Target, a MarR family transcriptional regulator from Sulfolobaceae: MINMLKQKRYLLFSPEGEILIFLYKNPGFHNIDEISESTRIPRSTISQKIPELQIYELIEVEQREEKRGKLTKTITYVKLSDKGKEFVKNKLKEL

Starting antibody Fv: VH: QVQLVQSGAEVKKPGASVKVSCKVSGYTNGLYLAHWVRQAPGKGLEWMGGFFLGLDIGIYAQKFQGRVTMTEDTSTDTAYMELSSLRSEDTAVYYCATQNLIQKSPAAFGPWGQGTLVTVSS VL: QSVVTQPPSVSAAPGQKVTISCSGSSSNIGDNSVSWYQQLPGTAPKLLIYDDNKRPSGIPDRFSGSKSGTSATLGITGLQTGDEADYYCGTADDKEKERVFGGGTKLTVL

Backbone model:
């Protein structure tokens, strides 16, 4: 395993880092489609990273119910938390 | 095709401040650091600091900490560098330059602005 | 006084080859990529080499870069009078948490 987590550029070269930078640039809640379109990261990869980022309290997650015809869909929305903002700022300053 | 155009030359007295502008156009997706680099007459390049465009975060060389402020007006895509308490040794050409930090083919500093001569004399 | 040093000047005749050295430490050149800049008289610097040894589009292959340990080298072959310029290496320094340039090398083509 590459020791990527210790590298000063980890934030820049990981899917987690790209998601966090997107949320820093674009305050407020965004759904996974919006993040995927902007970052070019596949939806499935973003979905895999959300629980990890949430456990570290770097993001806030909301599940929103939206109607699509007769069906109600649960759409996941995320935004950068206050702790996440501080984390991103500190990692960028280490560059 | 990022392009950087800087404000014109300035003459200042010791103790004054100067604010140099750098209009950035052709901006693409990415994480851009706008660097400020100065060059005294007949001397080498000296890094002053950088500003993360769109993120309102500046990093400053220790030598200039407390005298330099780097900002951006996102409505005009213009970066600014302000240097206060000017001395004669601050006479230099001041350059802005960009770096895209998230790039699959990383690049160093480039492109550069044309430079802004700041002369500090009594 | 720069933590990264270059010879102050080098010279050679048209058609010849020169190298310009850039010496640093493990916290800068050792752990970080090196770039090279050409500054023609009266102009802004221009990126010549990035990522130790890569050329941007439009830079001819007679310009080359290499790195070994804590030292980097710019090579220029087939010297032309238009190559007369100042040359700077640049890198990051992890210890100082700053970007740093070498002191610069004046190339004279005689």
């Amino acid at each position: 395993m590459i020791n990527m987590l210790k590298q000063k550029r980890y934030l820049l070269f990981s899917p987690e880092g790209e998601i966090l930078i997107f949320l820093y640039k674009n305050p407020g809640f965004h759904n996974i489609d919006e993040i995927s379109e902007s970052t070019r990261i596949p939806r499935s990869t973003i979905s895999q990273k959300i629980p990890e980022l949430q456990i570290y309290e770097l993001i806030e997650v909301e599940q929103r119910e939206e109607k699509r015809g007769k069906l109600t869909k649960t759409i996941t929305y995320v935004k950068l938390s206050d702790k996440g903002k501080e984390f991103v700022k500190n990692k960028l300053k280490e560059l | 095709q990022v392009q950087l155009v800087q404000s014109g030359a300035e003459v200042k007295k010791p103790g004054a401040s100067v604010k140099v502008s750098c209009k950035v156009s052709g901006y693409t997706n990415g994480l851009y650091l706008a660097h400020w680099v100065r060059q005294a007459p007949g001397k080498g390049l000296e890094w002053m600091g950088g500003f993360f465009l769109g993120l309102d975060i500046g990093i400053y060389a220790q030598k200039f900490q407390g005298r330099v402020t780097m900002t951006e007006d996102t409505s005009t895509d213009t970066a600014y560098m302000e240097l206060s308490s000017l001395r004669s040794e601050d006479t230099a050409v001041y350059y802005c330059a960009t770096q895209n930090l998230i790039q699959k083919s990383p690049a160093a500093f480039g492109p550069w602005g044309q430079g802004t001569l700041v002369t500090v004399s009594s | 006084q720069s933590v990264v040093t270059q010879p102050p000047s080098v010279s050679a005749a048209p058609g010849q080859k020169v190298t310009i050295s850039c010496s640093g430490s493990s916290s800068n050149i050792g752990d970080n990529s090196v770039s090279w800049y050409q500054q023609l008289p009266g102009t802004a610097p221009k990126l010549l080499i990035y990522d130790d040894n890569k050329r941007p589009s439009g830079i001819p292959d007679r310009f080359s870069g290499s790195k070994s340990g804590t030292s980097a080298t710019l090579g220029i072959t087939g010297l032309q009078t238009g190559d007369e310029a100042d040359y700077y290496c640049g890198t990051a320094d992890d210890k100082e948490k700053e970007r740093v340039f070498g002191g610069g090398t004046k190339l004279t083509v005689l």

The site combines helical target residues, including I21, Y24, K25, K89, L92 and K93, with the loop residues K8, R9, L12 and F13 and the terminal L95. Heavy-chain CDR-H1 and CDR-H2 face the helices, CDR-H3 rests on target L12, and the light chain forms polar bonds to target K8 and the backbone of L95. Numbering runs sequentially along each chain. All structures and binding outcomes here come from a prediction model, and none has been measured in an assay.

Each step mutates the running best, which is initially the starting Fv.

Step 1 combines heavy-chain L31V and G58N with light-chain D94T, and the variant is a poorer predicted binder. In the starting Fv, heavy-chain L31 sits against target L92, heavy-chain G58 grazes target K93, and light-chain D94 forms a salt bridge with target K8. The mutations shorten a hydrophobic side chain, add bulk at a glycine and remove a charge. The variant has no reliable pose, so its new contacts are unknown.

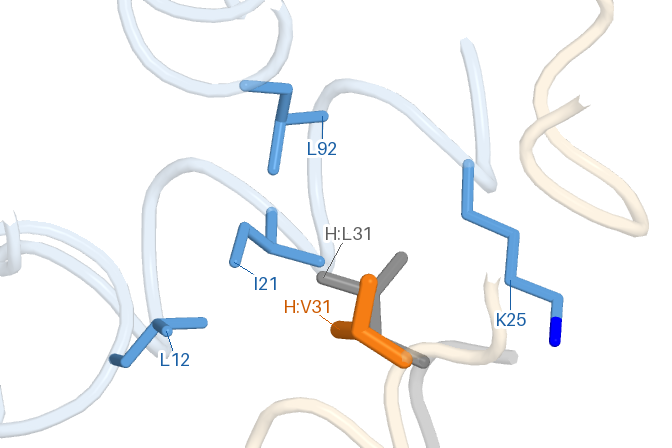
Heavy-chain L31V near target L12, I21, K25 and L92, with the old side chain in gray, the new one in orange and target residues in blue. Only one of the repeated predictions is pictured each time, with dashes for its possible hydrogen bonds; some don't hold up in repeat predictions, and the text doesn't count them.

In step 2, heavy-chain F52P with light-chain A92G comes out far behind in the prediction. The F52 ring in CDR-H2 lies against target L92, while light-chain A92 has no stable contact. Proline removes that ring and constrains the backbone, a plausible cause, although no dependable pose emerges and the glycine may contribute.

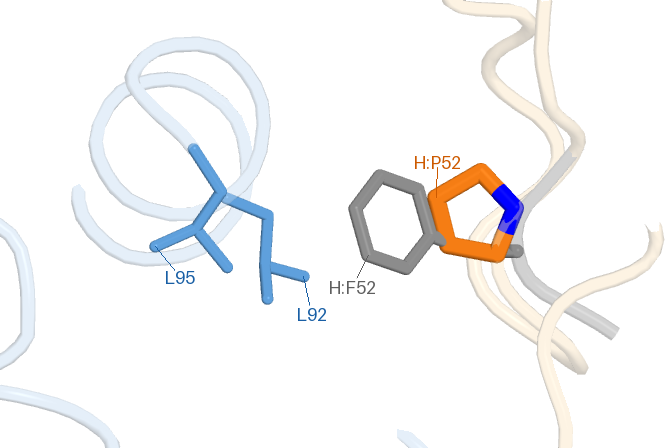
Heavy-chain F52P overlaid on the earlier pose, beside target L92 and L95.

Step 3 brings in heavy-chain L31F, L55P and I57R, a set predicted to be strongly deleterious. Besides the contact of L31 with target L92, it disturbs L55, which leans on target Y24 and K25, and I57, which meets target Y24, K89 and K93. The model cannot place the variant with confidence. An arginine beside two lysines may be repelled, but the bulkier ring and the proline are also suspects.

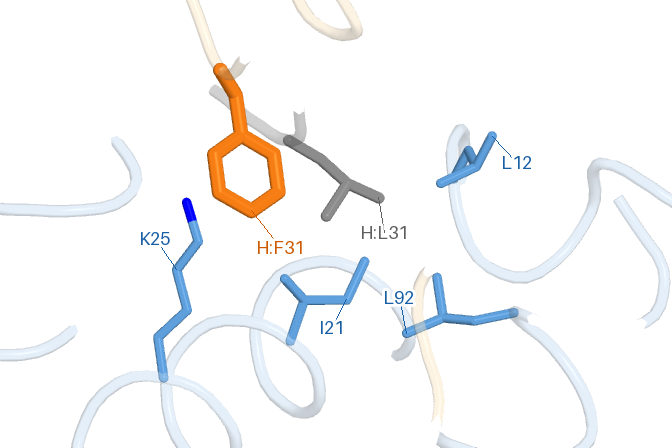
Heavy-chain L31F overlaid on the earlier pose, among target L12, I21, K25 and L92.

Heavy-chain F52M and I59V, in step 4, give a poorer predicted binder. F52 covers target L92 and I59 lies along target K93, whose long stem offers a nonpolar surface. Both replacements stay hydrophobic, yet the pose becomes uncertain, suggesting that size and shape matter at one or both positions.

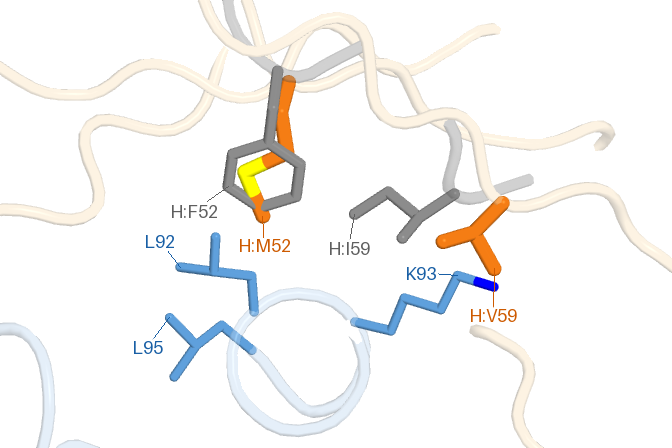
Heavy-chain F52M and I59V with target L92, K93 and L95.

Step 5 pairs heavy-chain L55W with light-chain D94Y and falls far behind in the prediction. Tryptophan may crowd the space that leucine fills beside target Y24 and K25, and tyrosine cannot reproduce the salt bridge to target K8. Without a trustworthy pose, both explanations remain inferences.

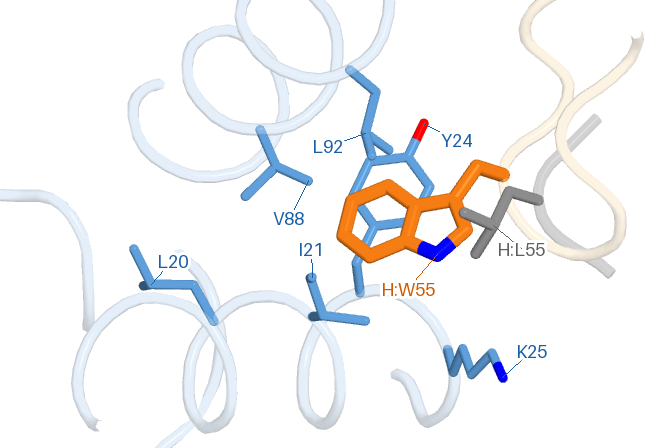
Heavy-chain L55W overlaid on the earlier pose, with target L20, I21, Y24, K25, V88 and L92.

In step 6, heavy-chain L31V with light-chain D94N is predicted to be about neutral. The valine gives up target L92 and only brushes target I21, while the asparagine replaces the salt bridge to target K8 with a hydrogen bond. Neither original contact seems indispensable. Since L31V also appears in step 1, the loss there more likely involves heavy-chain G58N or light-chain D94T. The starting Fv remains the running best.

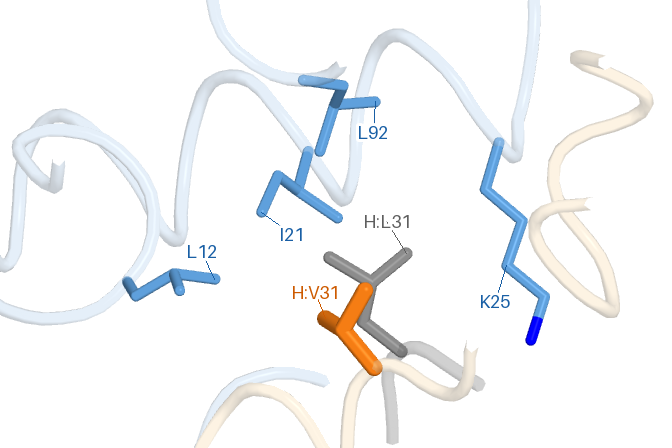
Heavy-chain L31V beside target L12, I21, K25 and L92.

Step 7, heavy-chain L31M with light-chain D94R, yields a much poorer predicted binder with no settled pose. Methionine keeps a hydrophobic group at the position facing target L92, but arginine puts a positive charge where aspartate paired with target K8. Given the tolerance of asparagine in step 6, reversing this charge may cost more than removing it, though the methionine cannot be cleared.

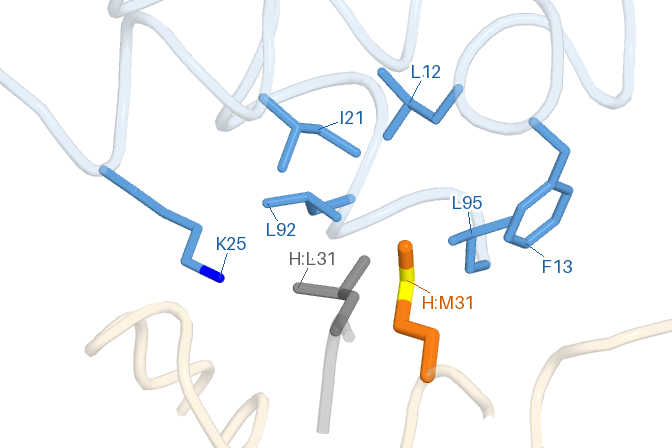
Heavy-chain L31M with target L12, F13, I21, K25, L92 and L95.

For step 8, heavy-chain F52L and L55V are together predicted to be highly deleterious. Both shrink CDR-H2 side chains, one against target L92 and the other against target Y24 and K25. No clear pose remains to inspect, but substitutions that look conservative could leave this patch underfilled.

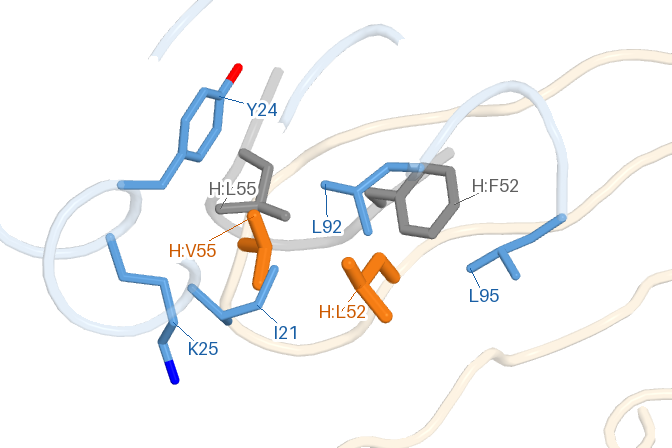
Heavy-chain L55V and F52L near target I21, Y24, K25, L92 and L95.

Step 9 makes heavy-chain F52L, I59S and L101P, and the result trails far behind in the prediction, again without a reliable pose. The first two reduce the nonpolar surface offered to target L92 and K93. L101 only skims target R9, L12 and L95, but a proline there could reshape CDR-H3. F52L is shared with step 8, which makes it suspect without isolating it.

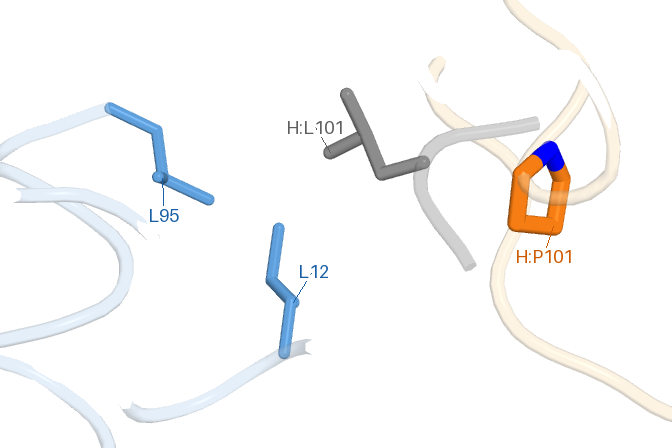
Heavy-chain L101P overlaid on the earlier pose, next to target L12 and L95.

Step 10 introduces light-chain D31A and N32E, producing a better predicted binder. In CDR-L1, N32 hydrogen-bonds to target K8, whereas the longer, negatively charged E32 forms salt bridges with both K8 and R9. Light-chain position 31 has no lasting contact before or after. The glutamate is the likelier contributor, since it complements this basic loop, but the two are not tested apart. Both mutations enter the running best.

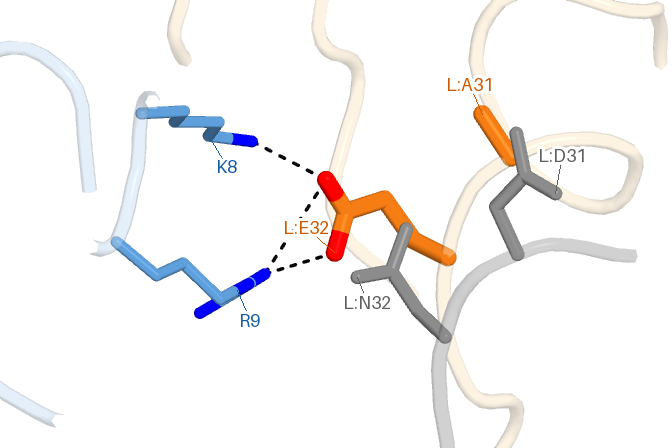
Light-chain N32E and D31A with target K8 and R9.

In step 11, heavy-chain L55I with light-chain D94P comes out behind in the prediction. The isoleucine keeps target Y24 and K25 and also reaches L92, but the proline loses target K8. The pose shifts: heavy-chain N29 gains a hydrogen bond to the backbone of target S38, while light-chain E32 loses its own salt bridge to K8. The added contacts apparently fail to make up for releasing that lysine.

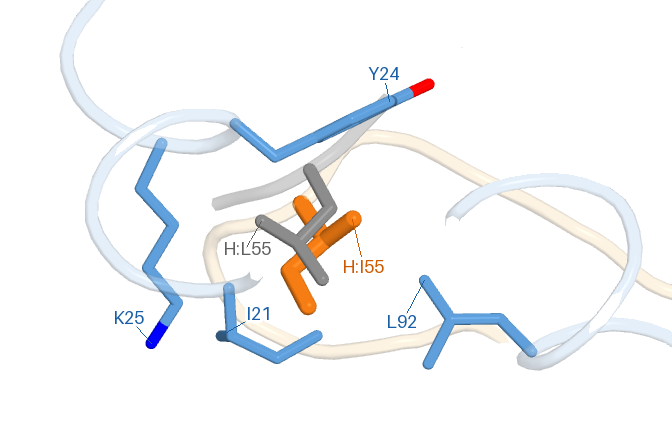
Heavy-chain L55I among target I21, Y24, K25 and L92.

Step 12 tries heavy-chain F52Y, G54M and L101I, which make a far poorer predicted binder. They add a hydroxyl to the ring on target L92, put a long side chain on a glycine that skirts target K25, and change the branching of a residue lightly touching target L12 and L95. Crowding around CDR-H2 is conceivable, but the pose is too uncertain to show it.

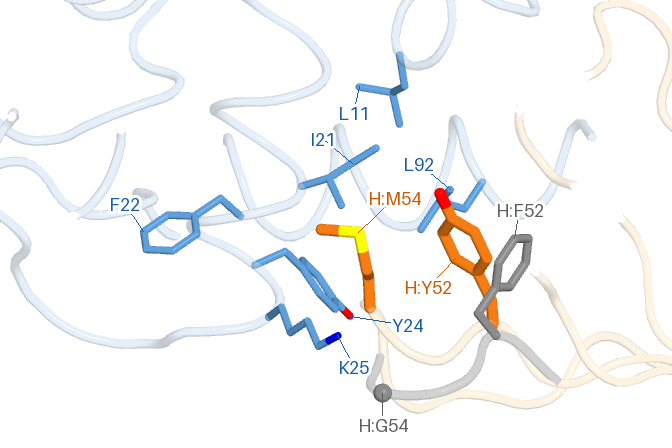
Heavy-chain F52Y and G54M overlaid on the earlier pose, with target L11, I21, F22, Y24, K25 and L92.

Light-chain D94E and R99F, in step 13, are predicted to be deleterious. Glutamate keeps the negative charge, yet the salt bridge to target K8 fades to a glancing contact, so side-chain length seems to matter too. Phenylalanine loses the hydrogen bond from light-chain R99 to the backbone of target L95 and finds no steady replacement. Either loss could explain the outcome.

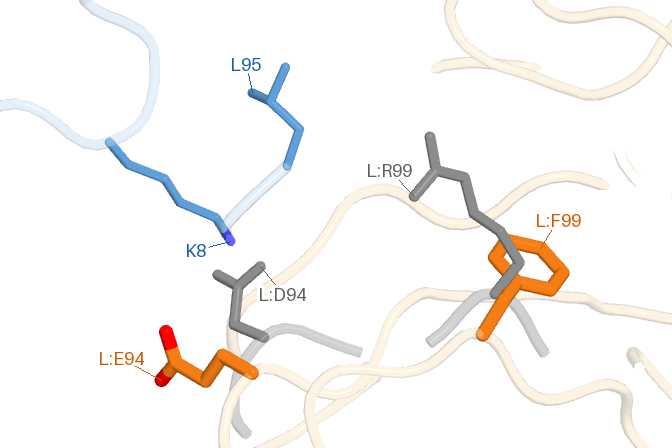
Light-chain D94E and R99F with target K8 and L95.

Step 14 combines heavy-chain K104R and P106L with light-chain A92Y, and comes out ahead in the prediction. None of the old residues holds a stable contact. Now heavy-chain R104 lies against target F13, and heavy-chain L106 against target K8 and R9. Light-chain Y92 hydrogen-bonds to the backbone of target E94 and rests on L95, a dual role suited to a ring with a hydroxyl. Heavy-chain I57 also picks up target L92. The gain probably reflects a wider interface, with no way to divide the credit, and all three mutations join the running best.

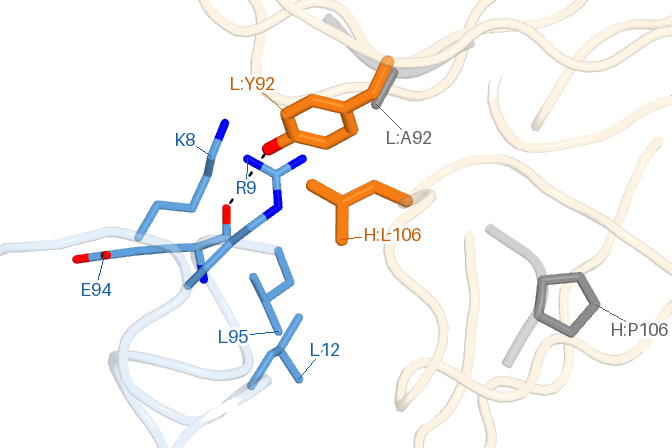
Heavy-chain P106L and light-chain A92Y, with the old binder overlaid on the new pose, near target K8, R9, L12, E94 and L95.

In step 15, heavy-chain L31I and L55N are predicted to be severely deleterious, and no firm pose is found. L31 by now contacts target I21 as well as L92, and isoleucine alters its shape there. Asparagine puts a polar amide where L55 meets target Y24 and K25. The tolerance of valine at heavy-chain 31 in step 6 makes L55N the stronger suspect, though that was on an earlier design.

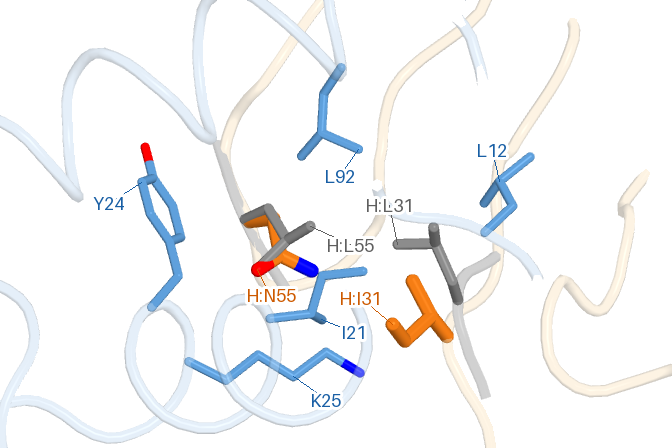
Heavy-chain L31I and L55N overlaid on the earlier pose, with target L12, I21, Y24, K25 and L92.

Step 16 changes the light chain with E32I and R99S, and lands well behind in the prediction, by a large margin. Isoleucine cannot form the salt bridges to target K8 and R9, and serine is probably too short to reach the backbone of target L95. Losing both polar anchors may be why the model finds no convincing pose.

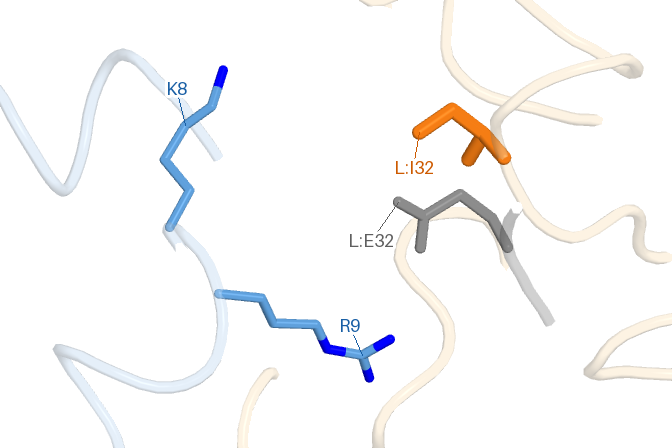
Light-chain E32I facing target K8 and R9.

Step 17, heavy-chain L101M with I102R, is predicted to be beneficial. L101 only grazes target L12, F13 and L95, whereas the flexible methionine settles against L95. I102 at this stage just brushes target F13, and the arginine extends loosely past target L11, L12, F13, E18 and I21. No salt bridge to E18 appears, so the contacts say little about its role. Closer packing on target L95 is a possible reason for the gain, and the pair is carried into the running best.

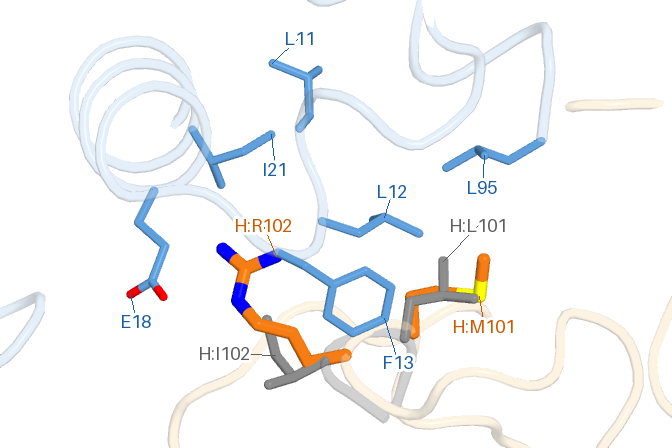
Heavy-chain L101M and I102R with target L11, L12, F13, E18, I21 and L95.

The best design overall is the one from step 17: VH: QVQLVQSGAEVKKPGASVKVSCKVSGYTNGLYLAHWVRQAPGKGLEWMGGFFLGLDIGIYAQKFQGRVTMTEDTSTDTAYMELSSLRSEDTAVYYCATQNMRQRSLAAFGPWGQGTLVTVSS VL: QSVVTQPPSVSAAPGQKVTISCSGSSSNIGAESVSWYQQLPGTAPKLLIYDDNKRPSGIPDRFSGSKSGTSATLGITGLQTGDEADYYCGTYDDKEKERVFGGGTKLTVL

It carries heavy-chain L101M, I102R, K104R and P106L with light-chain D31A, N32E and A92Y. It is a far better predicted binder than the starting Fv, although its modelled interface is only moderately confident.

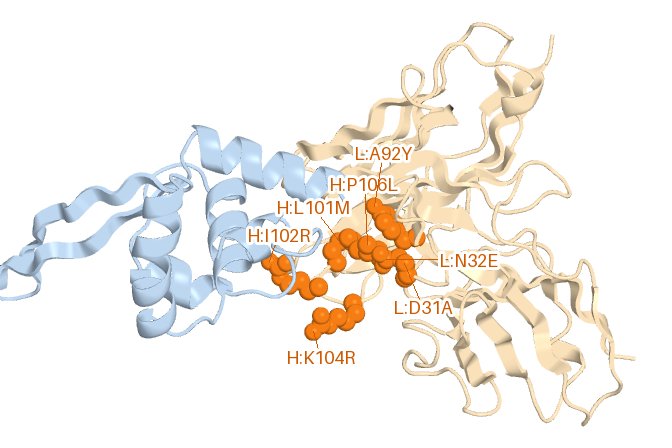
The final complex, with the target in pale blue, the binder in pale orange and the side chains that differ from the start as orange spheres.

Against the target's helices, the predictions favor keeping the hydrophobic face of CDR-H2: heavy-chain F52 on target L92 and L95, L55 on Y24 and K25, I57 on Y24, K89, L92 and K93, and I59 on K93. Every variant that alters one of these heavy-chain residues comes out behind, though always with other mutations present. The target lysines here are met by nonpolar packing.

At target K8 and R9, the predictions favor acidic partners, with glutamate at light-chain 32 and aspartate at light-chain 94, where asparagine appears tolerable. Heavy-chain L106 adds packing on R9. Around target L95, they favor nonpolar cover from heavy-chain M101 and light-chain Y92, together with long hydrogen-bond donors, light-chain Y92 and R99, that reach the backbone of target E94 and L95 respectively.

The changes to avoid, by these predictions, are resizing or adding polarity to the CDR-H2 contacts, introducing proline into the binding loops, placing positive or hydrophobic residues at light-chain 32 and 94, and giving up light-chain R99. The predicted gains come from adding charge complementarity at the basic loop and from extending CDR-H3 and CDR-L3 side chains that previously made little contact.